The target was the phosphate-specific transport system accessory protein PhoU from a Clostridia bacterium.

Target sequence: MELSRADARRMGGAYHVLSDIERVGDHAQNIAEYAQRCRTGTVVFSQEAIAELQQLTALVDEILDLSFSYYMKEIDLDLAAIEEKEEHIDELVAQFSANHVTRLNDNRCNAESGLIFSEILTDLERVADHAFNIAQAARNHR

Starting minibinder sequence: DDEDERRRNFVVVLRIAMIVMRNLFKEVLILMLLSIGGGNDDDDDDEDEDEERRAIRQLPKAKRAISEVRDVARRLPD

Predicted structure:
Amino acid sequence: MELSRADARRMGGAYHVLSDIERVGDHAQNIAEYAQRCRTGTVVFSQEAIAELQQLTALVDEILDLSFSYYMKEIDLDLAAIEEKEEHIDELVAQFSANHVTRLNDNRCNAESGLIFSEILTDLERVADHAFNIAQAARNHR
Amino acid sequence: DDEDERRRNFVVVLRIAMIVMRNLFKEVLILMLLSIGGGNDDDDDDEDEDEERRAIRQLPKAKRAISEVRDVARRLPD
Repeated sequence: MELSRADARRMGGAYHVLSDIERVGDHAQNIAEYAQRCRTGTVVFSQEAIAELQQLTALVDEILDLSFSYYMKEIDLDLAAIEEKEEHIDELVAQFSANHVTRLNDNRCNAESGLIFSEILTDLERVADHAFNIAQAARNHR
Repeated sequence: DDEDERRRNFVVVLRIAMIVMRNLFKEVLILMLLSIGGGNDDDDDDEDEDEERRAIRQLPKAKRAISEVRDVARRLPD
């Protein structure tokens, strides 16, 4: 047998990481499409919603960078620190979703803008999930 | 031998995929923030628009390349 069982499992594990990376790309494409729709001028976000998206995008960009760097063994960080960032993102998504519902109930957001805001939150949450999955895969290959 | 070279090439391709996707995703986030906050000043509009459109054009190519690598990885065990 030319290939060890450990080598075969490492390559199989990398297959799942590639799947997570591809899904990050899927969500990135969705966000880009929504961004293009926002440029038409029919979508209007309140300053509160803009600030929420600014905060969330900064955190998601950070966790993706940390997770990739962790997988490539370029940083010496405890996986628990990445997990805490993923949990914080989940808390913010829940909070921003609740704020969003309140803005809709108070007629502070039109329906099209509200739909796009909700879809962007979902895509950002999914990217954070995939980022954490990638970091976890590195722990399983250690 | 051929198995060791193929494994090393796969690791290199995986590293490249991560770097490319991280950079493209960051560019998409910048694009989204610019789009929701309204237009910037007009001082470099043509160059900024070209860079934004580059990220949008490259993302499908990166996804296809990743899908092809994943298909190869799926065939790893004999």

Nothing was measured in the laboratory: all structures and effects on binding were predicted by a model.

## Trial 1: positions 33 and 59

The binder was modified with phenylalanine in place of Leu33 (helix 1) and threonine in place of Leu59 (helix 2), and its predicted affinity fell. Phe33 extended the leucine's contact with target Gln54 to Leu53 and Thr57. The shorter, polar Thr59, however, left target Ala28 and only grazed Gln29, a loss that may have outweighed the added packing. The starting design remained the reference, the best design so far.

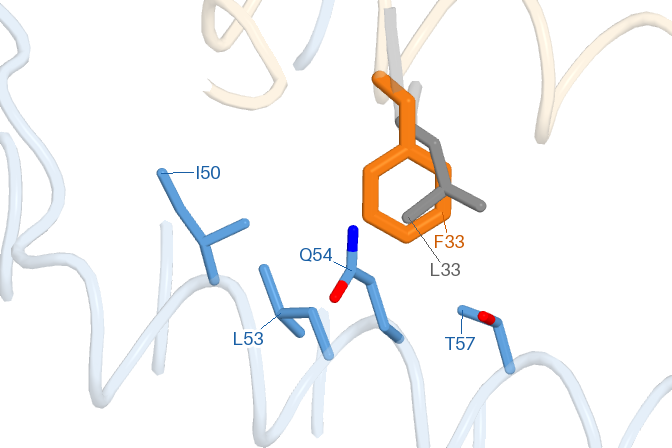
Phenylalanine in place of Leu33 near target Leu53, Gln54 and Thr57, with the old side chain gray, the new one orange and target residues blue. In every panel, a dashed line is a polar contact in that particular model; some don't hold up in repeat predictions, and the text doesn't count them.

## Trial 2: positions 18, 29 and 36

With leucine in place of Met18, isoleucine in place of Leu29 and tyrosine in place of Ile36, the predicted outcome was a large loss. These helix 1 residues had contacted separate target patches: Met18 at Ile21, Phe68, Tyr71 and Met72; Leu29 at Thr57 and Asp61; and Ile36 at Phe45, Ile50 and Leu53. Altered shapes may have fitted poorly, but the variant could not be placed reliably enough to tell.

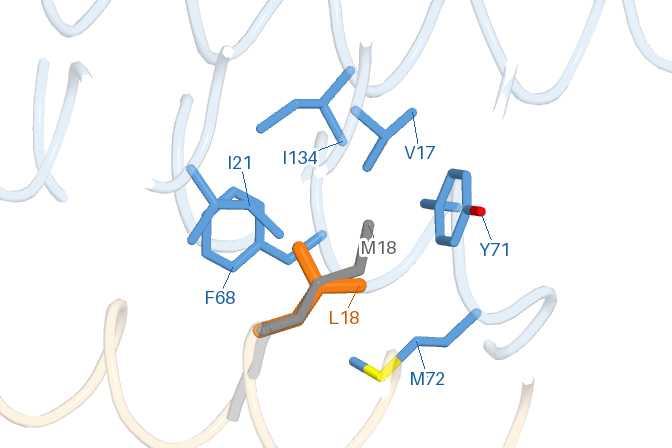
Leucine in place of Met18 near target Ile21, Phe68, Tyr71 and Met72.

## Trial 3: positions 66 and 74

Predicted binding of the variant with lysine in place of Ile66 and phenylalanine in place of Arg74, both in helix 2, was impaired. Lys66 traded packing against target Leu18 and Glu22 for a salt bridge to Asp26, while Phe74 lost the arginine's contact with target Tyr15. The new charge pair apparently did not repay the lost packing.

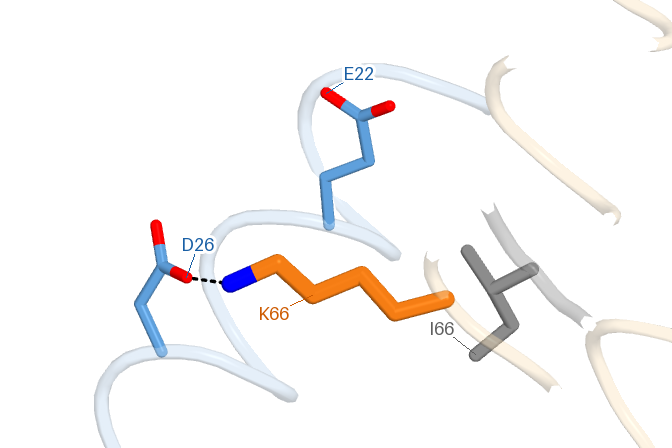
Lysine in place of Ile66 near target Glu22 and Asp26, with the old binder superimposed on the new pose.

## Trial 4: positions 52, 70 and 74

For the helix 2 variant with lysine in place of Glu52, tyrosine in place of Arg70 and phenylalanine in place of Arg74, predicted affinity fell. Lys52 replaced a salt bridge to target Arg39 with a like-charge encounter. Tyr70 retained target Leu18 but lost Tyr15, Ser19 and the salt bridge to Glu22, whereas Phe74 still met Tyr15. Poorer charge matching was a plausible cause.

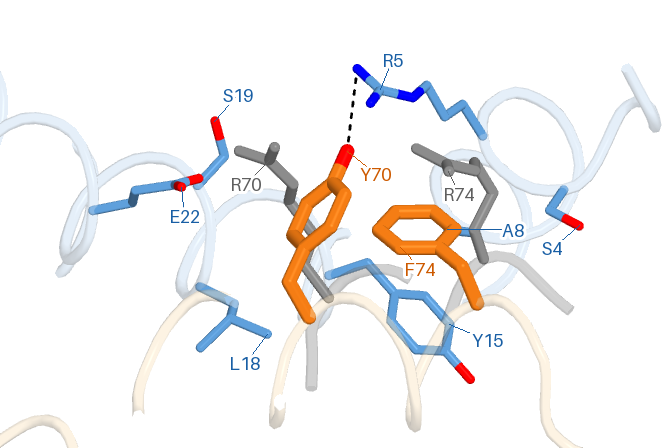
Tyrosine in place of Arg70 and phenylalanine in place of Arg74 near target Tyr15, Leu18, Ser19 and Glu22.

## Trial 5: positions 52 and 70

Grafting leucine in place of Glu52 and lysine in place of Arg70 onto the reference greatly improved its predicted grip. Leu52 gave up the salt bridge to target Arg39 and packed against Ala32, Ala35 and Gln36, a surface whose alanines suit a nonpolar partner. Lys70 preserved the arginine's contacts and added a hydrogen bond to target Ser19. Either could have driven the gain, and both were carried into the new reference.

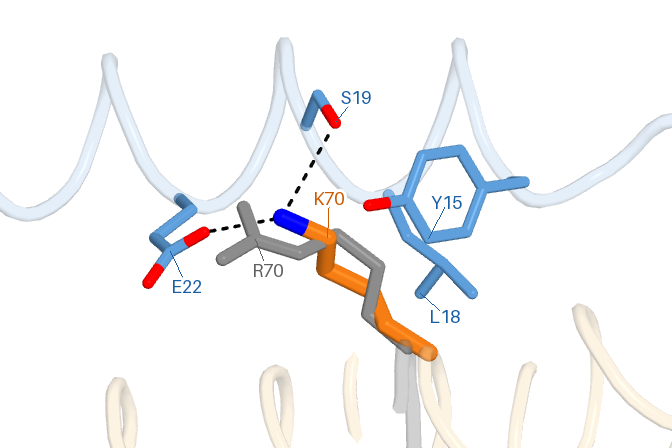
Lysine in place of Arg70 near target Tyr15, Leu18, Ser19 and Glu22.

## Trial 6: positions 4, 10 and 14

Helix 1 received tyrosine in place of Asp4 and methionine in place of both Phe10 and Leu14, and predicted affinity held steady. Position 4 stayed clear of the target, and Met10 retained contact with target Ala14. Met14 added target Ala14 and Val17 to Leu18 and Tyr71, suggesting that these sites tolerated another flexible, nonpolar side chain. The reference was retained.

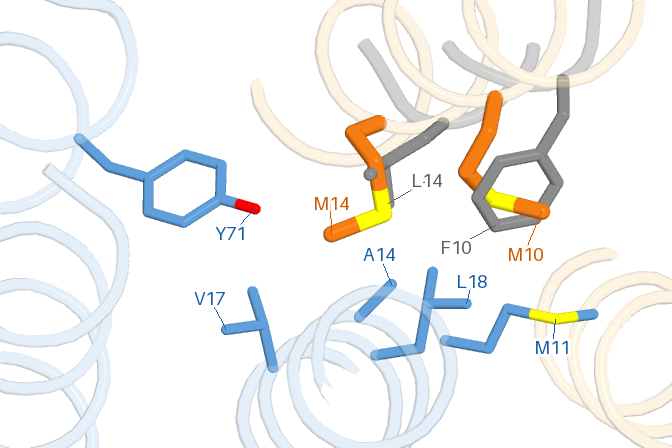
Methionine in place of Phe10 and Leu14 near target Ala14, Val17, Leu18 and Tyr71.

## Trial 7: positions 18, 33 and 52

The computed outcome of arginine in place of Met18, phenylalanine in place of Leu33 and methionine in place of Leu52 was a large loss. No dependable binding arrangement emerged. A charge facing the nonpolar target patch around Ile21 and Phe68 was a likely liability, although the other substitutions also altered residues that had packed against the target.

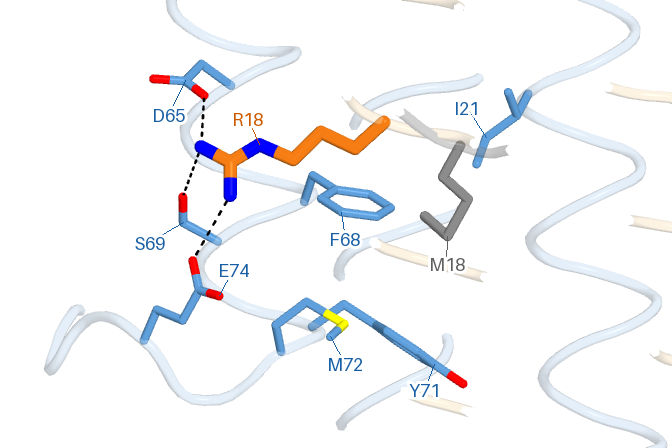
Arginine in place of Met18 near target Ile21, Phe68, Tyr71 and Met72.

## Trial 8: positions 56, 63 and 70

In predicted binding, the helix 2 variant with threonine in place of Ile56, arginine in place of Lys63 and leucine in place of Lys70 was impaired. Thr56 kept target Ala32 but lost Gln36. Arg63 added a salt bridge to target Glu22, yet approached the like-charged Arg23. Leu70 preserved packing but could not bond to target Ser19 or Glu22. Any of these costs might have contributed.

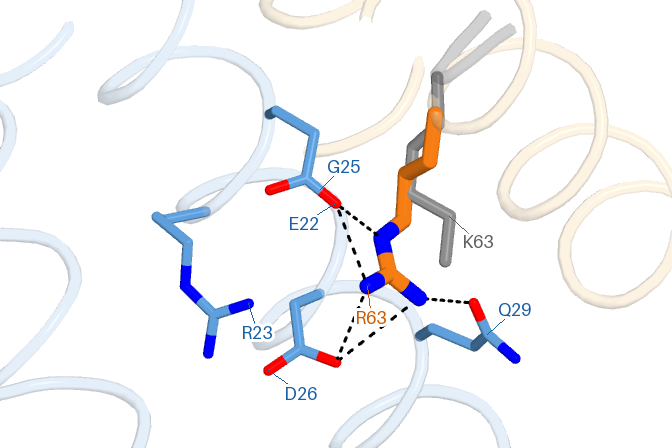
Arginine in place of Lys63 near target Glu22, Arg23, Asp26 and Gln29.

## Trial 9: positions 11, 26 and 77

With phenylalanine in place of Val11, arginine in place of Lys26 and methionine in place of Pro77, predicted affinity rose relative to the reference. Neither Val11 in helix 1 nor Pro77 in helix 2 had made lasting target contact. The larger Phe11 reached target Arg10 and Met11, and Met77 reached Met11 and Gly12. Arg26 in helix 1 supplemented the lysine's packing against target Asp61 with salt bridges to Asp61 and Asp65. Wider coverage and better charge pairing may both have helped, and all three substitutions entered the reference.

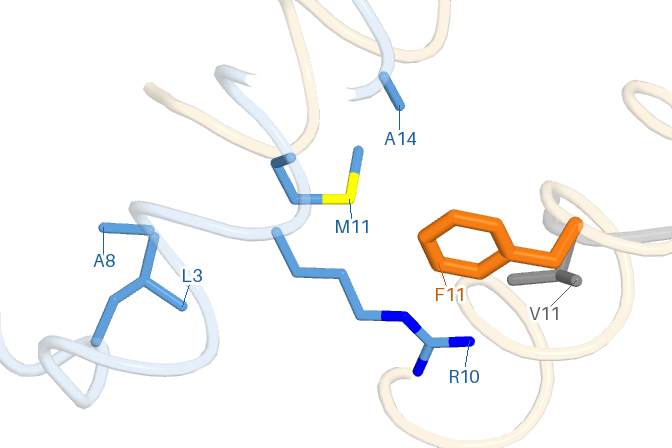
Phenylalanine in place of Val11 near target Arg10, Met11 and Ala14.

## Trial 10: positions 3 and 67

Introducing leucine in place of Glu3 and glutamine in place of Ser67 left the predicted grip essentially unchanged. Position 3, early in helix 1, gained a contact with target Met1, while position 67 in helix 2 still only brushed target Glu22. Both appeared peripheral, and neither substitution was kept.

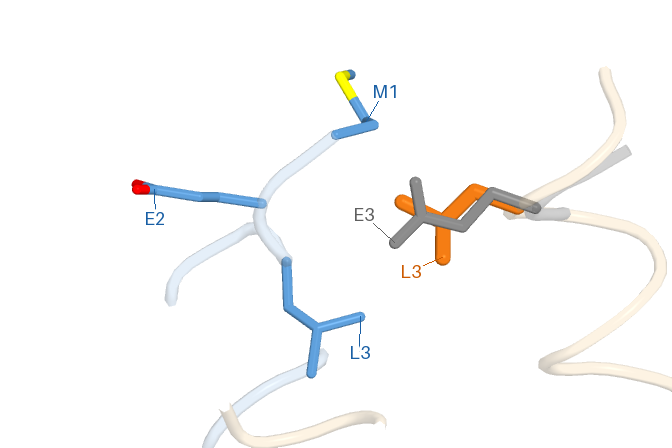
Leucine in place of Glu3 near target Met1, Glu2 and Leu3.

## Trial 11: positions 3, 4 and 66

The binder was given leucine in place of Glu3, glutamine in place of Asp4 and valine in place of Ile66, and predicted affinity held steady. Positions 3 and 4 formed no persistent target contact. Val66 preserved packing against target Leu18, Ile21 and Glu22, so a smaller branched side chain seemed sufficient. The reference stood.

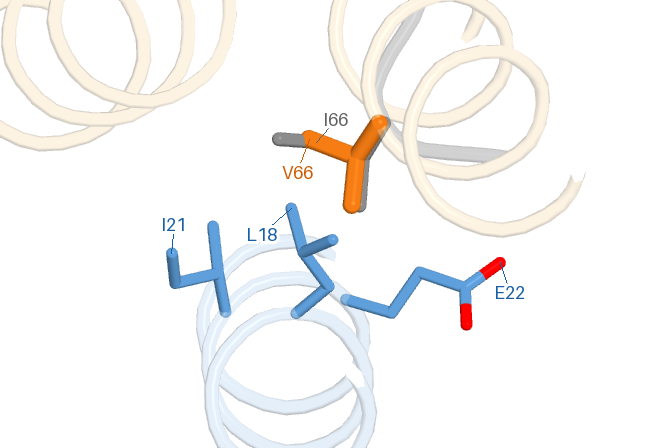
Valine in place of Ile66 near target Leu18, Ile21 and Glu22.

## Trial 12: positions 14, 29 and 59

The predicted outcome of tyrosine in place of both Leu14 and Leu29, with phenylalanine in place of Leu59, was a large loss. The leucines had rested against target Leu18 and Tyr71, Thr57 and Asp61, and Ala28 and Gln29, respectively. Bulky rings may have crowded these sites, but the modelled complex was too uncertain to locate a clash.

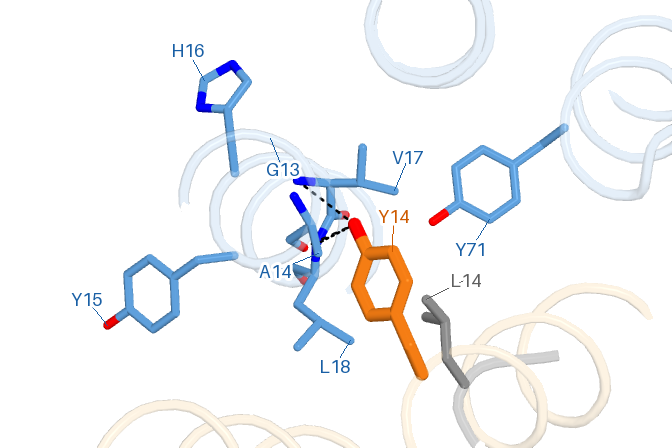
Tyrosine in place of Leu14 near target Val17, Leu18 and Tyr71.

## Trial 13: positions 28, 33 and 56

Modelled binding with asparagine in place of Val28, serine in place of Leu33 and glutamate in place of Ile56 was severely impaired. Asn28, in helix 1, exchanged packing against target Ile31 and Ala32 for a hydrogen bond to the Ala28 backbone. Ser33 and Glu56 retained only marginal contact with target Gln54 and Gln36, respectively. One hydrogen bond probably could not replace so much nonpolar packing.

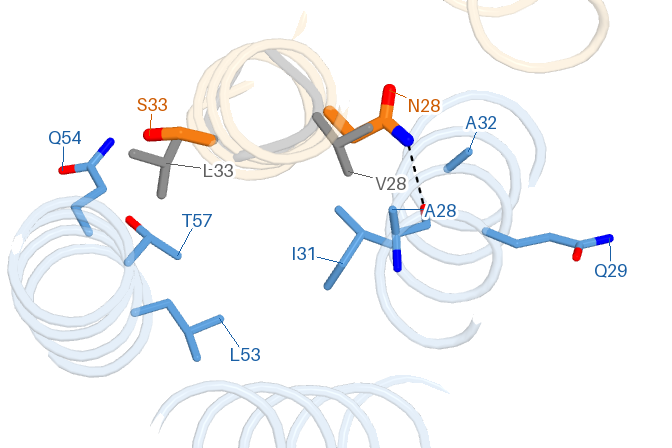
Asparagine in place of Val28 and serine in place of Leu33 near target Ala28, Ile31, Ala32 and Gln54.

## Trial 14: positions 22 and 49

For the variant with leucine in place of Arg22 (helix 1) and aspartate in place of Glu49 (helix 2), predicted affinity stayed level. Leu22 lost the salt bridge to target Asp65 and the hydrogen bond to Ser69, but extended its packing to Leu64. Asp49 turned a simple contact with target Arg39 into a salt bridge. Gains and losses may have cancelled, and neither substitution was adopted.

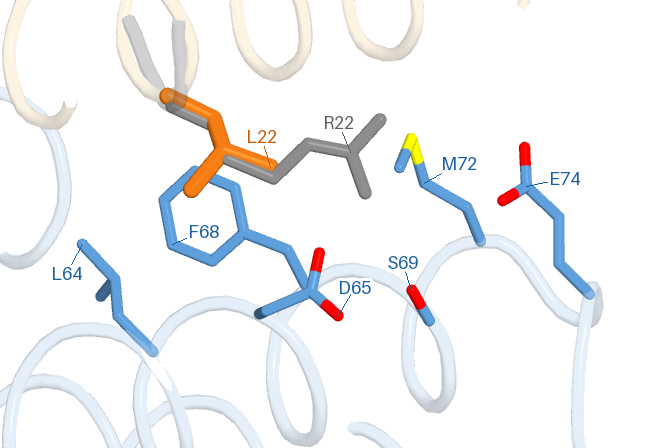
Leucine in place of Arg22 near target Leu64, Asp65, Phe68 and Ser69.

## Trial 15: positions 29, 70 and 74

Grafting isoleucine in place of Leu29, leucine in place of Lys70 and isoleucine in place of Arg74 onto the reference greatly loosened its predicted grip. Ile29 kept target Thr57 but lost Asp61. Leu70 forfeited the bonds to target Ser19 and Glu22, and Ile74 merely packed against Tyr15, to which the arginine had hydrogen-bonded. The binder's Arg26 also lost its salt bridge to target Asp65, so the cost may have been cumulative.

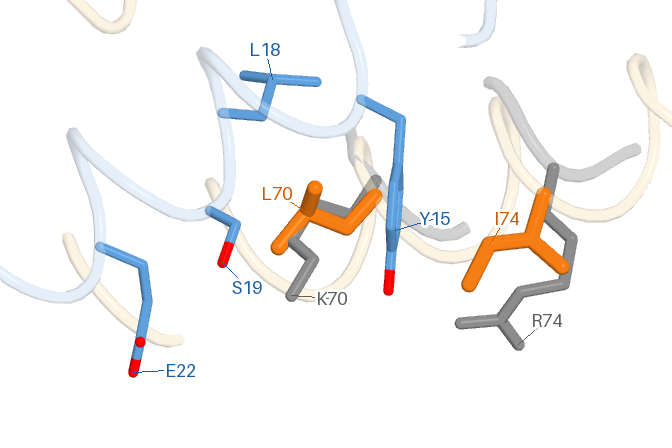
Leucine in place of Lys70 and isoleucine in place of Arg74 near target Tyr15, Leu18, Ser19 and Glu22.

## Trial 16: positions 18, 63 and 69

The binder received isoleucine in place of Met18, tyrosine in place of Lys63 and asparagine in place of Val69, and predicted affinity fell sharply. Ile18 kept the methionine's partners. Tyr63 exchanged the salt bridge to target Asp26 for hydrogen bonds to Gly25 and Asp26, while Asn69 in helix 2 set a polar group against target Leu18. These changes may have been costly, but the largely preserved contacts did not explain so large a decline.

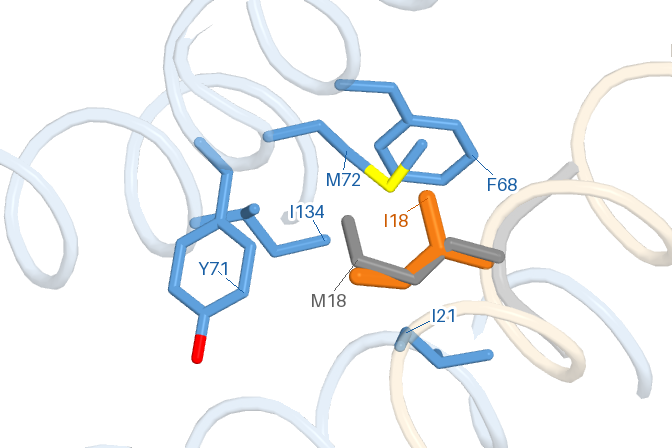
Isoleucine in place of Met18 near target Ile21, Phe68, Tyr71 and Met72.

## The resulting interface

The best design was that of trial 9, which carried Phe11, Arg26, Leu52, Lys70 and Met77. It was predicted to bind far better than the starting design, through a confidently modelled interface.

Final sequence: DDEDERRRNFFVVLRIAMIVMRNLFREVLILMLLSIGGGNDDDDDDEDEDELRRAIRQLPKAKRAISEVKDVARRLMD

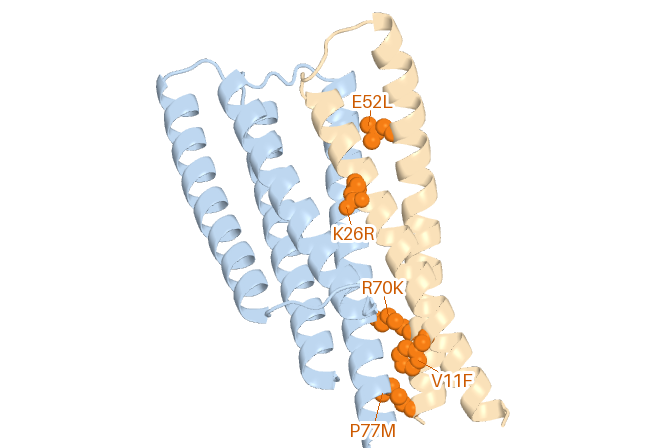
The final complex, with the target pale blue, the binder pale orange and side chains differing from the start shown as orange spheres.

Because substitutions were always combined, preferences at single positions remained inferences. The predictions favored a nonpolar binder face built from Leu14, Met18, Val28, Leu29, Leu33 and Ile36 in helix 1 and Leu52, Ile56, Leu59, Val69 and isoleucine or valine at 66 in helix 2. Binder Met21, Phe25 and Met32 also packed against the target but were never varied. Large nonpolar residues at binder positions 11 and 77 extended this face over target Met11.

Around it, the predictions favored positive charges facing the target's acids: Arg26 at Asp61 and Asp65, Lys63 at Asp26, and Lys70 at Glu22, together with Arg74 beside target Tyr15. Binder positions 3, 4 and 67 appeared permissive, and position 22 tolerated leucine alongside Asp49. The changes to avoid, on these predictions, were polar residues in the nonpolar face, several bulky rings in place of its leucines, a positive charge near target Arg39 and an uncharged residue at binder position 70. Every variant that replaced the binder's Met18 or Leu29 was predicted to bind far worse, which favored leaving both intact.